# Tuning a minibinder against a dioxygenase subunit domain

The target is the extradiol ring-cleavage dioxygenase LigAB LigA subunit domain-containing protein from Nitrosomonadales.

Target sequence: MKDSIDNLMRKFTYDDKRISHLLGMFDDNVRFIRDYDDQFDLGSAEHDKSMLAGYRNHAFGILLSLLQLGHITTADFHHRMHALNSAFYKKVRAD

Starting minibinder, 63 residues: STEEWVESLKAKGLSDEEIKKEAFKKGDKMVKELMASGKGSASALFSLSFEISDFFHEVEELL

Predicted structure:
């Protein structure tokens, strides 16, 4: 075995920091959807949908990358996608 | 049908929380099967995520 237990532990810690950062960016995009205020003067339903879709797509891209690289489980993926989709649907259907 | 699935679990004596856990397992299985099939494109996973979310909302409405 080439790696000591200590080196193995450090590898996990480093990966956790990068994963945590990307998951933080995912969380930020969900918050941008939840906090989205259509009172700004650019005001059309089409513009609002485009902005919200942008946040959703950015958040989805983060989770997809983590899933396909094996950094999150399928359970983590669909749980977080449910939170994202729920935030998006609530906002798109809210008038 | 989701209604039949939920009622079958209630008939088995599962609590609302246990039924939610079973729904979660079902969603997890769907993602795993899509990934294993080799057809887990970005588009397919995106579409599946909406299907799973609709399923979860439907389950919650039946509880």
């Amino acid at each position: 075995m080439k790696d000591s237990i200590d080196n193995l532990m450090r590898k996990f810690t480093y990966d956790d920091k990068r994963i945590s950062h990307l998951l933080g960016m995912f969380d930020d995009n969900v918050r941008f959807i939840r906090d989205y205020d259509d009172q700004f003067d650019l005001g059309s339903a089409e513009h609002d949908k485009s902005m919200l879709a942008g946040y959703r797509n950015h958040a989805f891209g983060i989770l997809l990358s983590l899933l396909q690289l094996g950094h999150i489980t399928t359970a983590d993926f669909h749980h977080r996608m449910h939170a994202l989709n729920s935030a998006f649907y609530k906002k798109v259907r809210a008038d | 049908s989701t209604e039949e699935w939920v009622e079958s679990l209630k008939a088995k004596g599962l609590s609302d929380e246990e039924i939610k856990k079973e729904a979660f397992k079902k969603g997890d299985k769907m993602v795993k099967e899509l990934m294993a099939s080799g057809k887990g494109s970005a588009s397919a996973l995106f579409s599946l995520s909406f299907e799973i979310s609709d399923f979860f909302h439907e389950v919650e409405e039946l509880l």

Every structure and binding outcome here is computed, and none has been measured.

## 1. F24→G and D28→T

Do F24→G and D28→T give better predicted affinity than the starting design has? In the binder's second helix, F24 rests against target A75, H78 and H79, while D28 hydrogen-bonds to T74 and the A75 backbone.

No, predicted affinity is poorer. The candidate has no reliable docked position. Losing an aromatic ring and a hydrogen-bonding carboxylate could both matter, but their effects can't be separated.

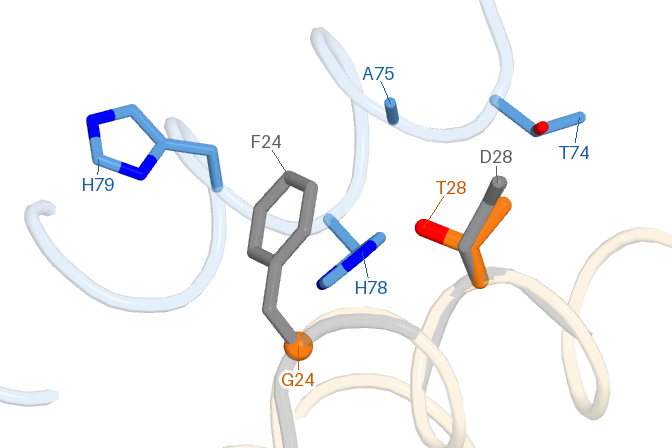
F24→G and D28→T laid onto the earlier pose, with old side chains gray, new ones orange, and target T74, A75, H78 and H79 blue. Here and below, any dashes link polar atoms that lie close in one sampled model; the text follows the consensus of the predictions, so the two can differ.

## 2. F24→L

Would F24→L alone, replacing the ring beside target A75, H78 and H79, hurt the binder's modelled grip?

No, binding is expected to hold steady. Leucine may be an adequate hydrophobic substitute, though this candidate's placement is too uncertain to show how. F24 stays.

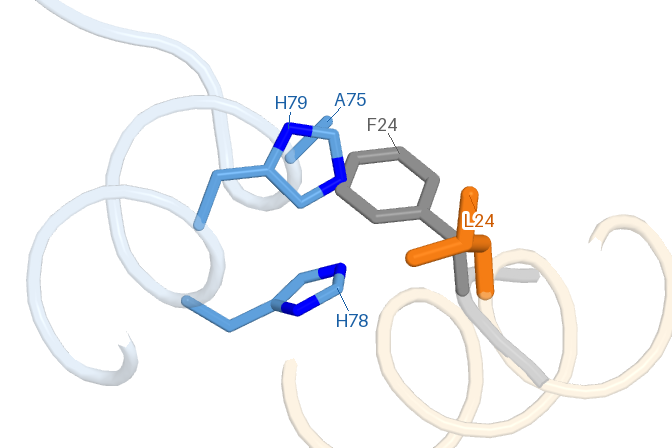
F24→L beside target A75, H78 and H79.

## 3. G40→D

Does G40→D improve predicted binding? G40, in the loop between the binder's second and third helices, makes a backbone hydrogen bond to target Q68.

Yes, predicted binding improves, making this the best design so far. Aspartate keeps the backbone bond and adds a side-chain bond to Q68, while binder L45 gains contact with target L67. The extra bond probably steadies the loop.

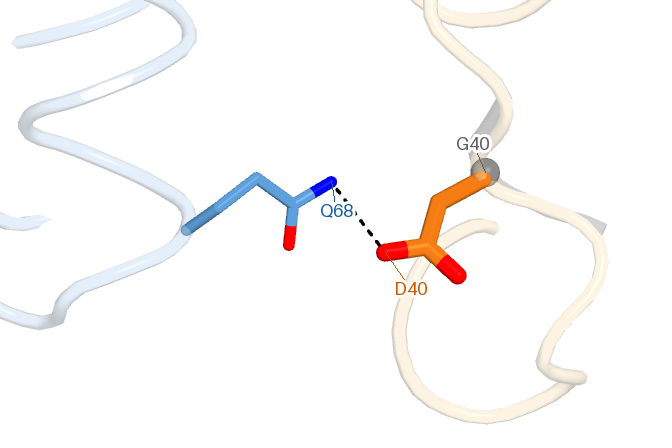
G40→D beside target Q68.

## 4. F50→I

Going by the predictions, is F50→I something I'd regret ordering? F50, in the binder's third helix, currently lies against target R56 and N85.

No, modelled binding improves, and I50 is carried forward with D40. Isoleucine touches target N85 and Y89, leaving R56. A compact hydrophobic side chain may fit better beside the tyrosine ring.

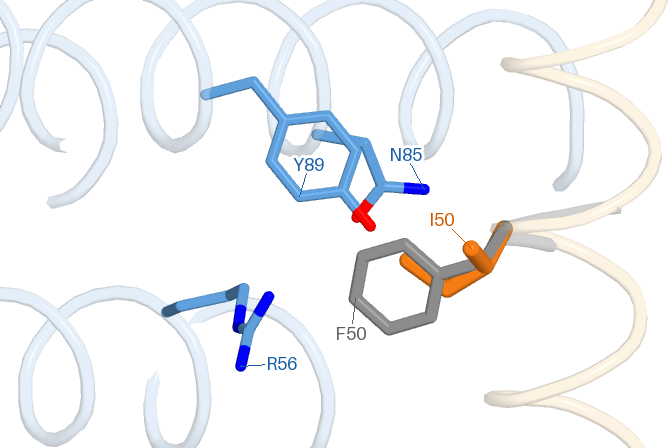
F50→I with target R56, N85 and Y89.

## 5. L45→S

Does L45→S give better predicted affinity than the best design so far has? L45, in the third helix, nestles against target L67 and F77.

No, predicted affinity drops, so L45 stays. Serine touches target F60 instead, and binder D40 loses its backbone bond to Q68. A small polar group likely covers this greasy patch poorly.

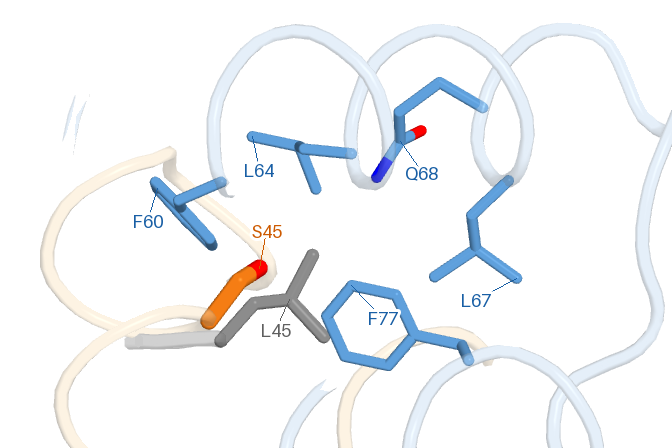
L45→S among target F60, L64, L67, Q68 and F77.

## 6. S53→N

Would S53→N hurt the predicted grip? S53, midway along the third helix, hydrogen-bonds to target H82 and N85.

Yes, it is expected to weaken binding, and S53 stays. Asparagine bonds to target H82 and S86 but merely rests against N85, and binder F46 loses contact with target M81. The longer side chain seems to rearrange a network that serine already fits.

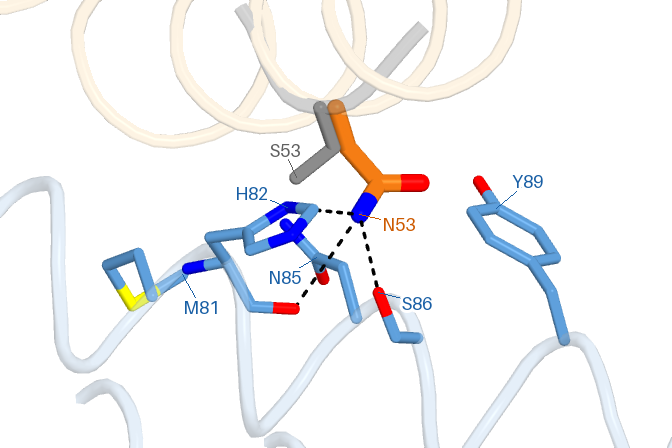
S53→N with target M81, H82, N85, S86 and Y89.

## 7. F46→N and F56→L

Do F46→N and F56→L improve predicted binding? Both sit in the third helix, F46 against target R56, F60 and M81, and F56 against target H78 and H82.

Yes, the pair is predicted to bind better, and both join the best design so far. N46 hydrogen-bonds to target R56 while still touching F60, and binder L56 keeps the H82 contact. Elsewhere, binder D54 gains a salt bridge to target R93, and F24 loses touch with target A75. An amide plausibly suits the arginine better than a ring does, but this candidate can't apportion the credit.

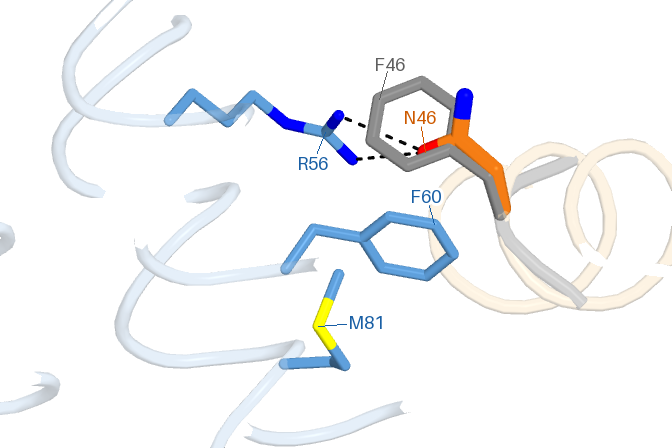
F46→N beside target R56, F60 and M81.

## 8. D28→S and N46→D

Would the predictions make me regret ordering D28→S with N46→D? Binder D28 hydrogen-bonds to target T74, A75 and H78, while N46 bonds to R56 and touches F60.

Probably, since predicted binding gets far worse, and neither is kept. The binder docks differently, with S28 just grazing target F60 and L64, and D46 bonding to H82. Aspartate might look like a natural partner for target R56, but that pairing doesn't appear. The original polar contacts may help set the binder's orientation.

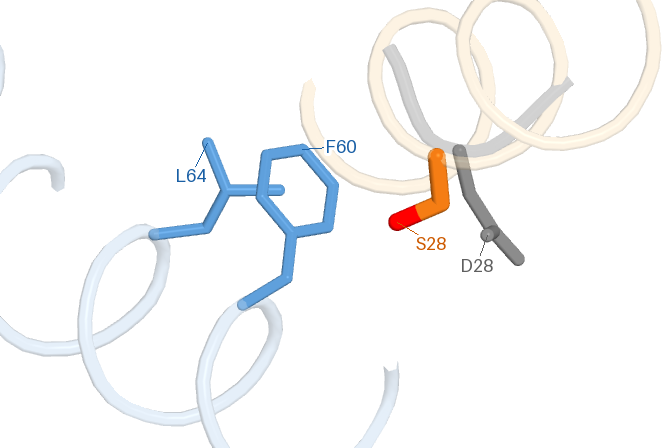
D28→S near target F60 and L64, with the old binder laid onto the new pose.

## 9. N46→T and S49→L

Do N46→T and S49→L beat the best design so far on predicted affinity? N46 meets target R56 and F60, and S49, a helical turn away, touches M81 and hydrogen-bonds to N85.

No, predicted affinity is far poorer, so both are dropped. No trustworthy arrangement of the complex emerges. Threonine may fall short of R56, and leucine has no hydroxyl to offer N85, but either explanation is a guess.

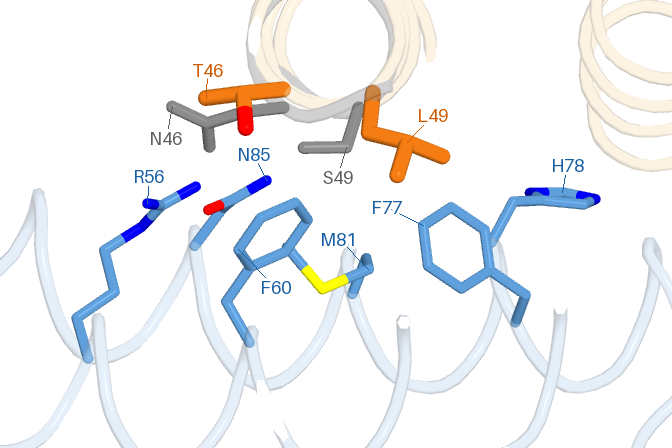
N46→T and S49→L laid onto the earlier pose, with target R56, F60, F77, H78, M81 and N85.

## 10. M30→E and S53→H

Would M30→E with S53→H hurt the modelled grip? M30, in the second helix, has no consistent contact with the target, while S53 bonds to target H82 and N85.

Yes, predicted binding weakens sharply, and neither is kept. E30 also stays clear of the target. H53 leans on target N85, S86 and Y89 without serine's hydrogen bonds, and binder D28, V31 and H57 lose contacts with H78, F77 and H82, respectively. The bulky ring may wedge the helices apart, though E30 could contribute.

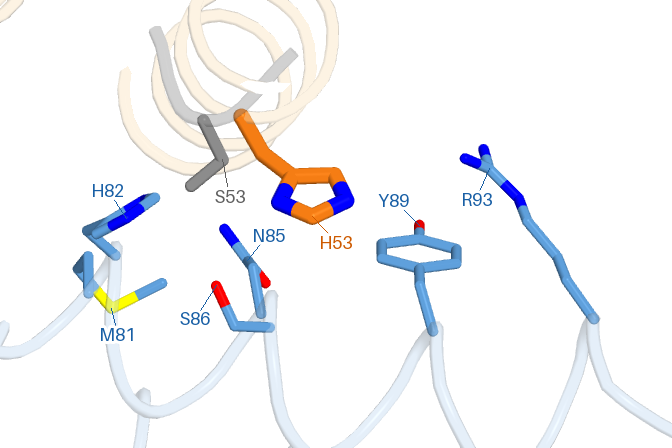
S53→H with target M81, H82, N85, S86, Y89 and R93.

## 11. L56→D

Does L56→D improve predicted binding? Binder L56, late in the third helix, lies against target H82.

No, modelled binding is far worse, so L56 stays. Aspartate still touches H82 and adds a hydrogen bond to target H78, while binder I52 and S53 gain contacts too. However, D28 loses its backbone bond to H78. Partly burying a charge where leucine or phenylalanine sat probably costs more than the new contacts repay.

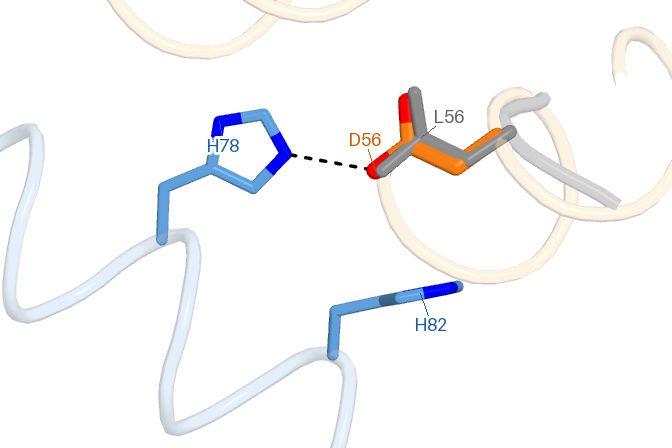
L56→D beside target H78 and H82.

## 12. V31→R and K32→S

Are V31→R and K32→S mutations I'd expect to regret ordering? Both second-helix residues touch target T74, and V31 also meets F77.

Probably, as computed binding is far worse, and both are discarded. The binder can't be placed with any certainty. A long, charged arginine may be a poor replacement for valine against F77, but the lost lysine could matter too.

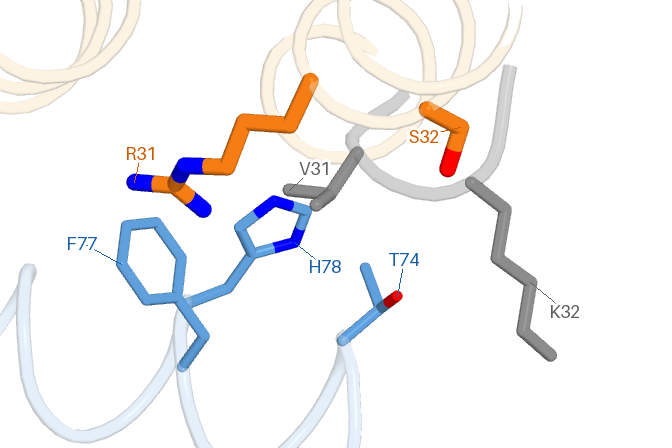
V31→R and K32→S with target T74, F77 and H78.

## 13. S53→D

Does S53→D, replacing the hydroxyl that bonds to target H82 and N85, give better predicted affinity than the best design so far has?

No, predicted affinity is poorer, and serine stays. Like asparagine, aspartate bonds to target H82 and S86 and only touches N85. Binder D28 also loses its backbone bond to H78. A bond to S86 appears to be a poor trade for the one to N85.

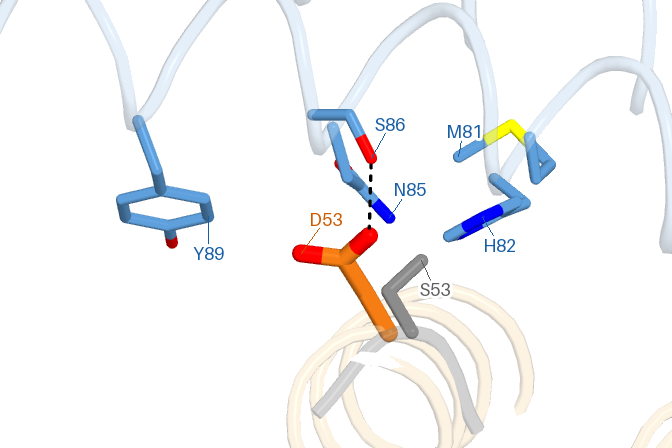
S53→D with target M81, H82, N85, S86 and Y89.

## 14. D54→P

Would D54→P hurt the predicted grip? D54, in the third helix, forms a salt bridge with target R93.

Yes, binding is expected to be much weaker, so D54 stays. Proline makes no lasting contact with the target, and the bonds from D28's backbone to H78 and from S53 to N85 disappear. Besides removing the charge, proline likely distorts the helix, because it lacks the backbone NH that helical hydrogen bonding needs.

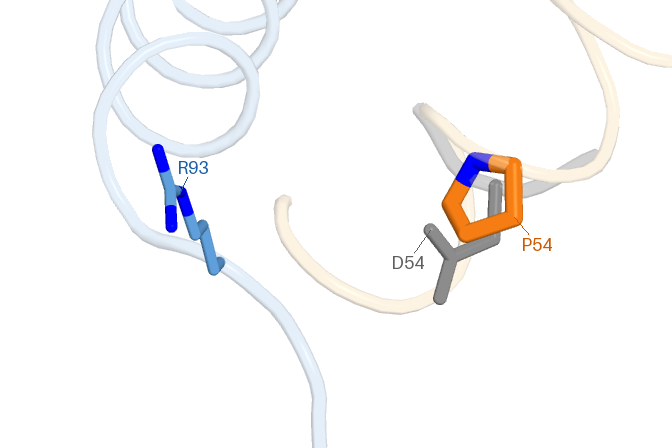
D54→P near target R93.

## 15. L45→F

Does L45→F, at the leucine that covers target L67 and F77, improve predicted binding?

No, it makes modelled binding worse, and leucine stays. The ring keeps those contacts and also reaches target F60 and L64, but binder D40 loses its hydrogen bonds to Q68. The extra bulk may displace the neighboring loop. Serine also disturbed that loop's bonding, which suggests that fit matters more here than size alone.

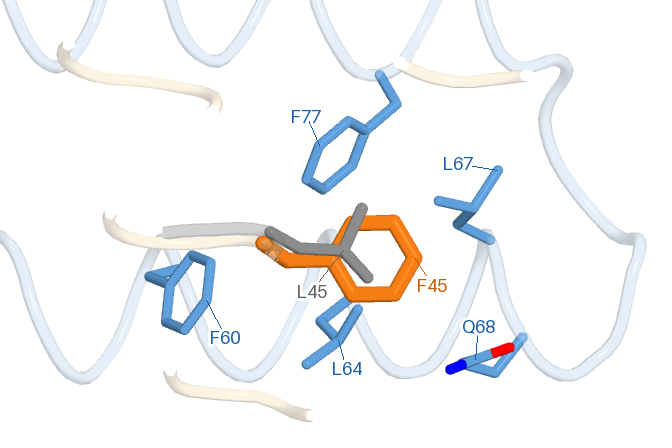
L45→F among target F60, L64, L67, Q68 and F77.

## 16. N46→I

On predicted binding, is N46→I an order I'd regret? N46 hydrogen-bonds to target R56 and rests against F60.

Probably, because predicted binding gets far worse, so N46 stays. Isoleucine touches target F60 and L64, and binder L45 and H57 gain contacts with L64 and S86, respectively. But the R56 bond is gone, as is D54's salt bridge to R93. Added packing apparently can't replace these polar links.

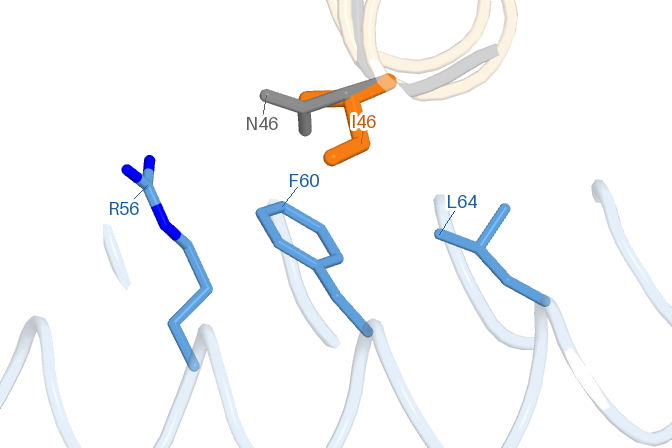
N46→I beside target R56, F60 and L64.

## The best design and what this target wants

The best design overall is candidate 7, which carries G40→D, F46→N, F50→I and F56→L. It is predicted to bind far better than the start, with a confidently modelled interface.

Final sequence: STEEWVESLKAKGLSDEEIKKEAFKKGDKMVKELMASGKDSASALNSLSIEISDFLHEVEELL

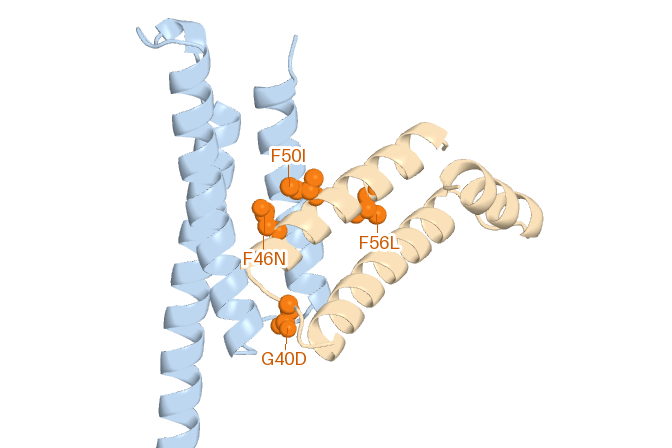
The final complex, with the target pale blue, the binder pale orange, and side chains that differ from the start as orange spheres.

The predictions favor a binder that lays two helices and their connecting loop against the target's helices. In the binder's second helix, F24 covers target H78, H79 and H82, D28 hydrogen-bonds around T74 and A75, and V31, K32 and M35 lie along T74, F77 and L67. Leucine appears tolerated at 24. Keeping D28, V31 and K32 looks prudent, though they change only in paired mutations. In the loop, aspartate is favored over glycine at 40, facing target Q68.

In the third helix, the predictions favor medium-sized hydrophobic side chains: leucine at 45 against target L67 and F77, isoleucine at 50 against Y89, and a nonpolar residue such as leucine at 56 against H82. Among them belong well-fitted polar groups: asparagine at 46 for target R56, serines at 49 and 53 for N85, aspartate at 54 for R93, and histidine at 57 for S86. The case for H57 rests on its contacts alone, and S49 is never changed by itself.

The predictions argue against serine or phenylalanine at binder position 45, isoleucine at 46, larger side chains at 53, proline at 54 and a negative charge at 56. Several of these gain contacts locally while breaking hydrogen bonds elsewhere, so judge each mutation by what happens across the whole interface.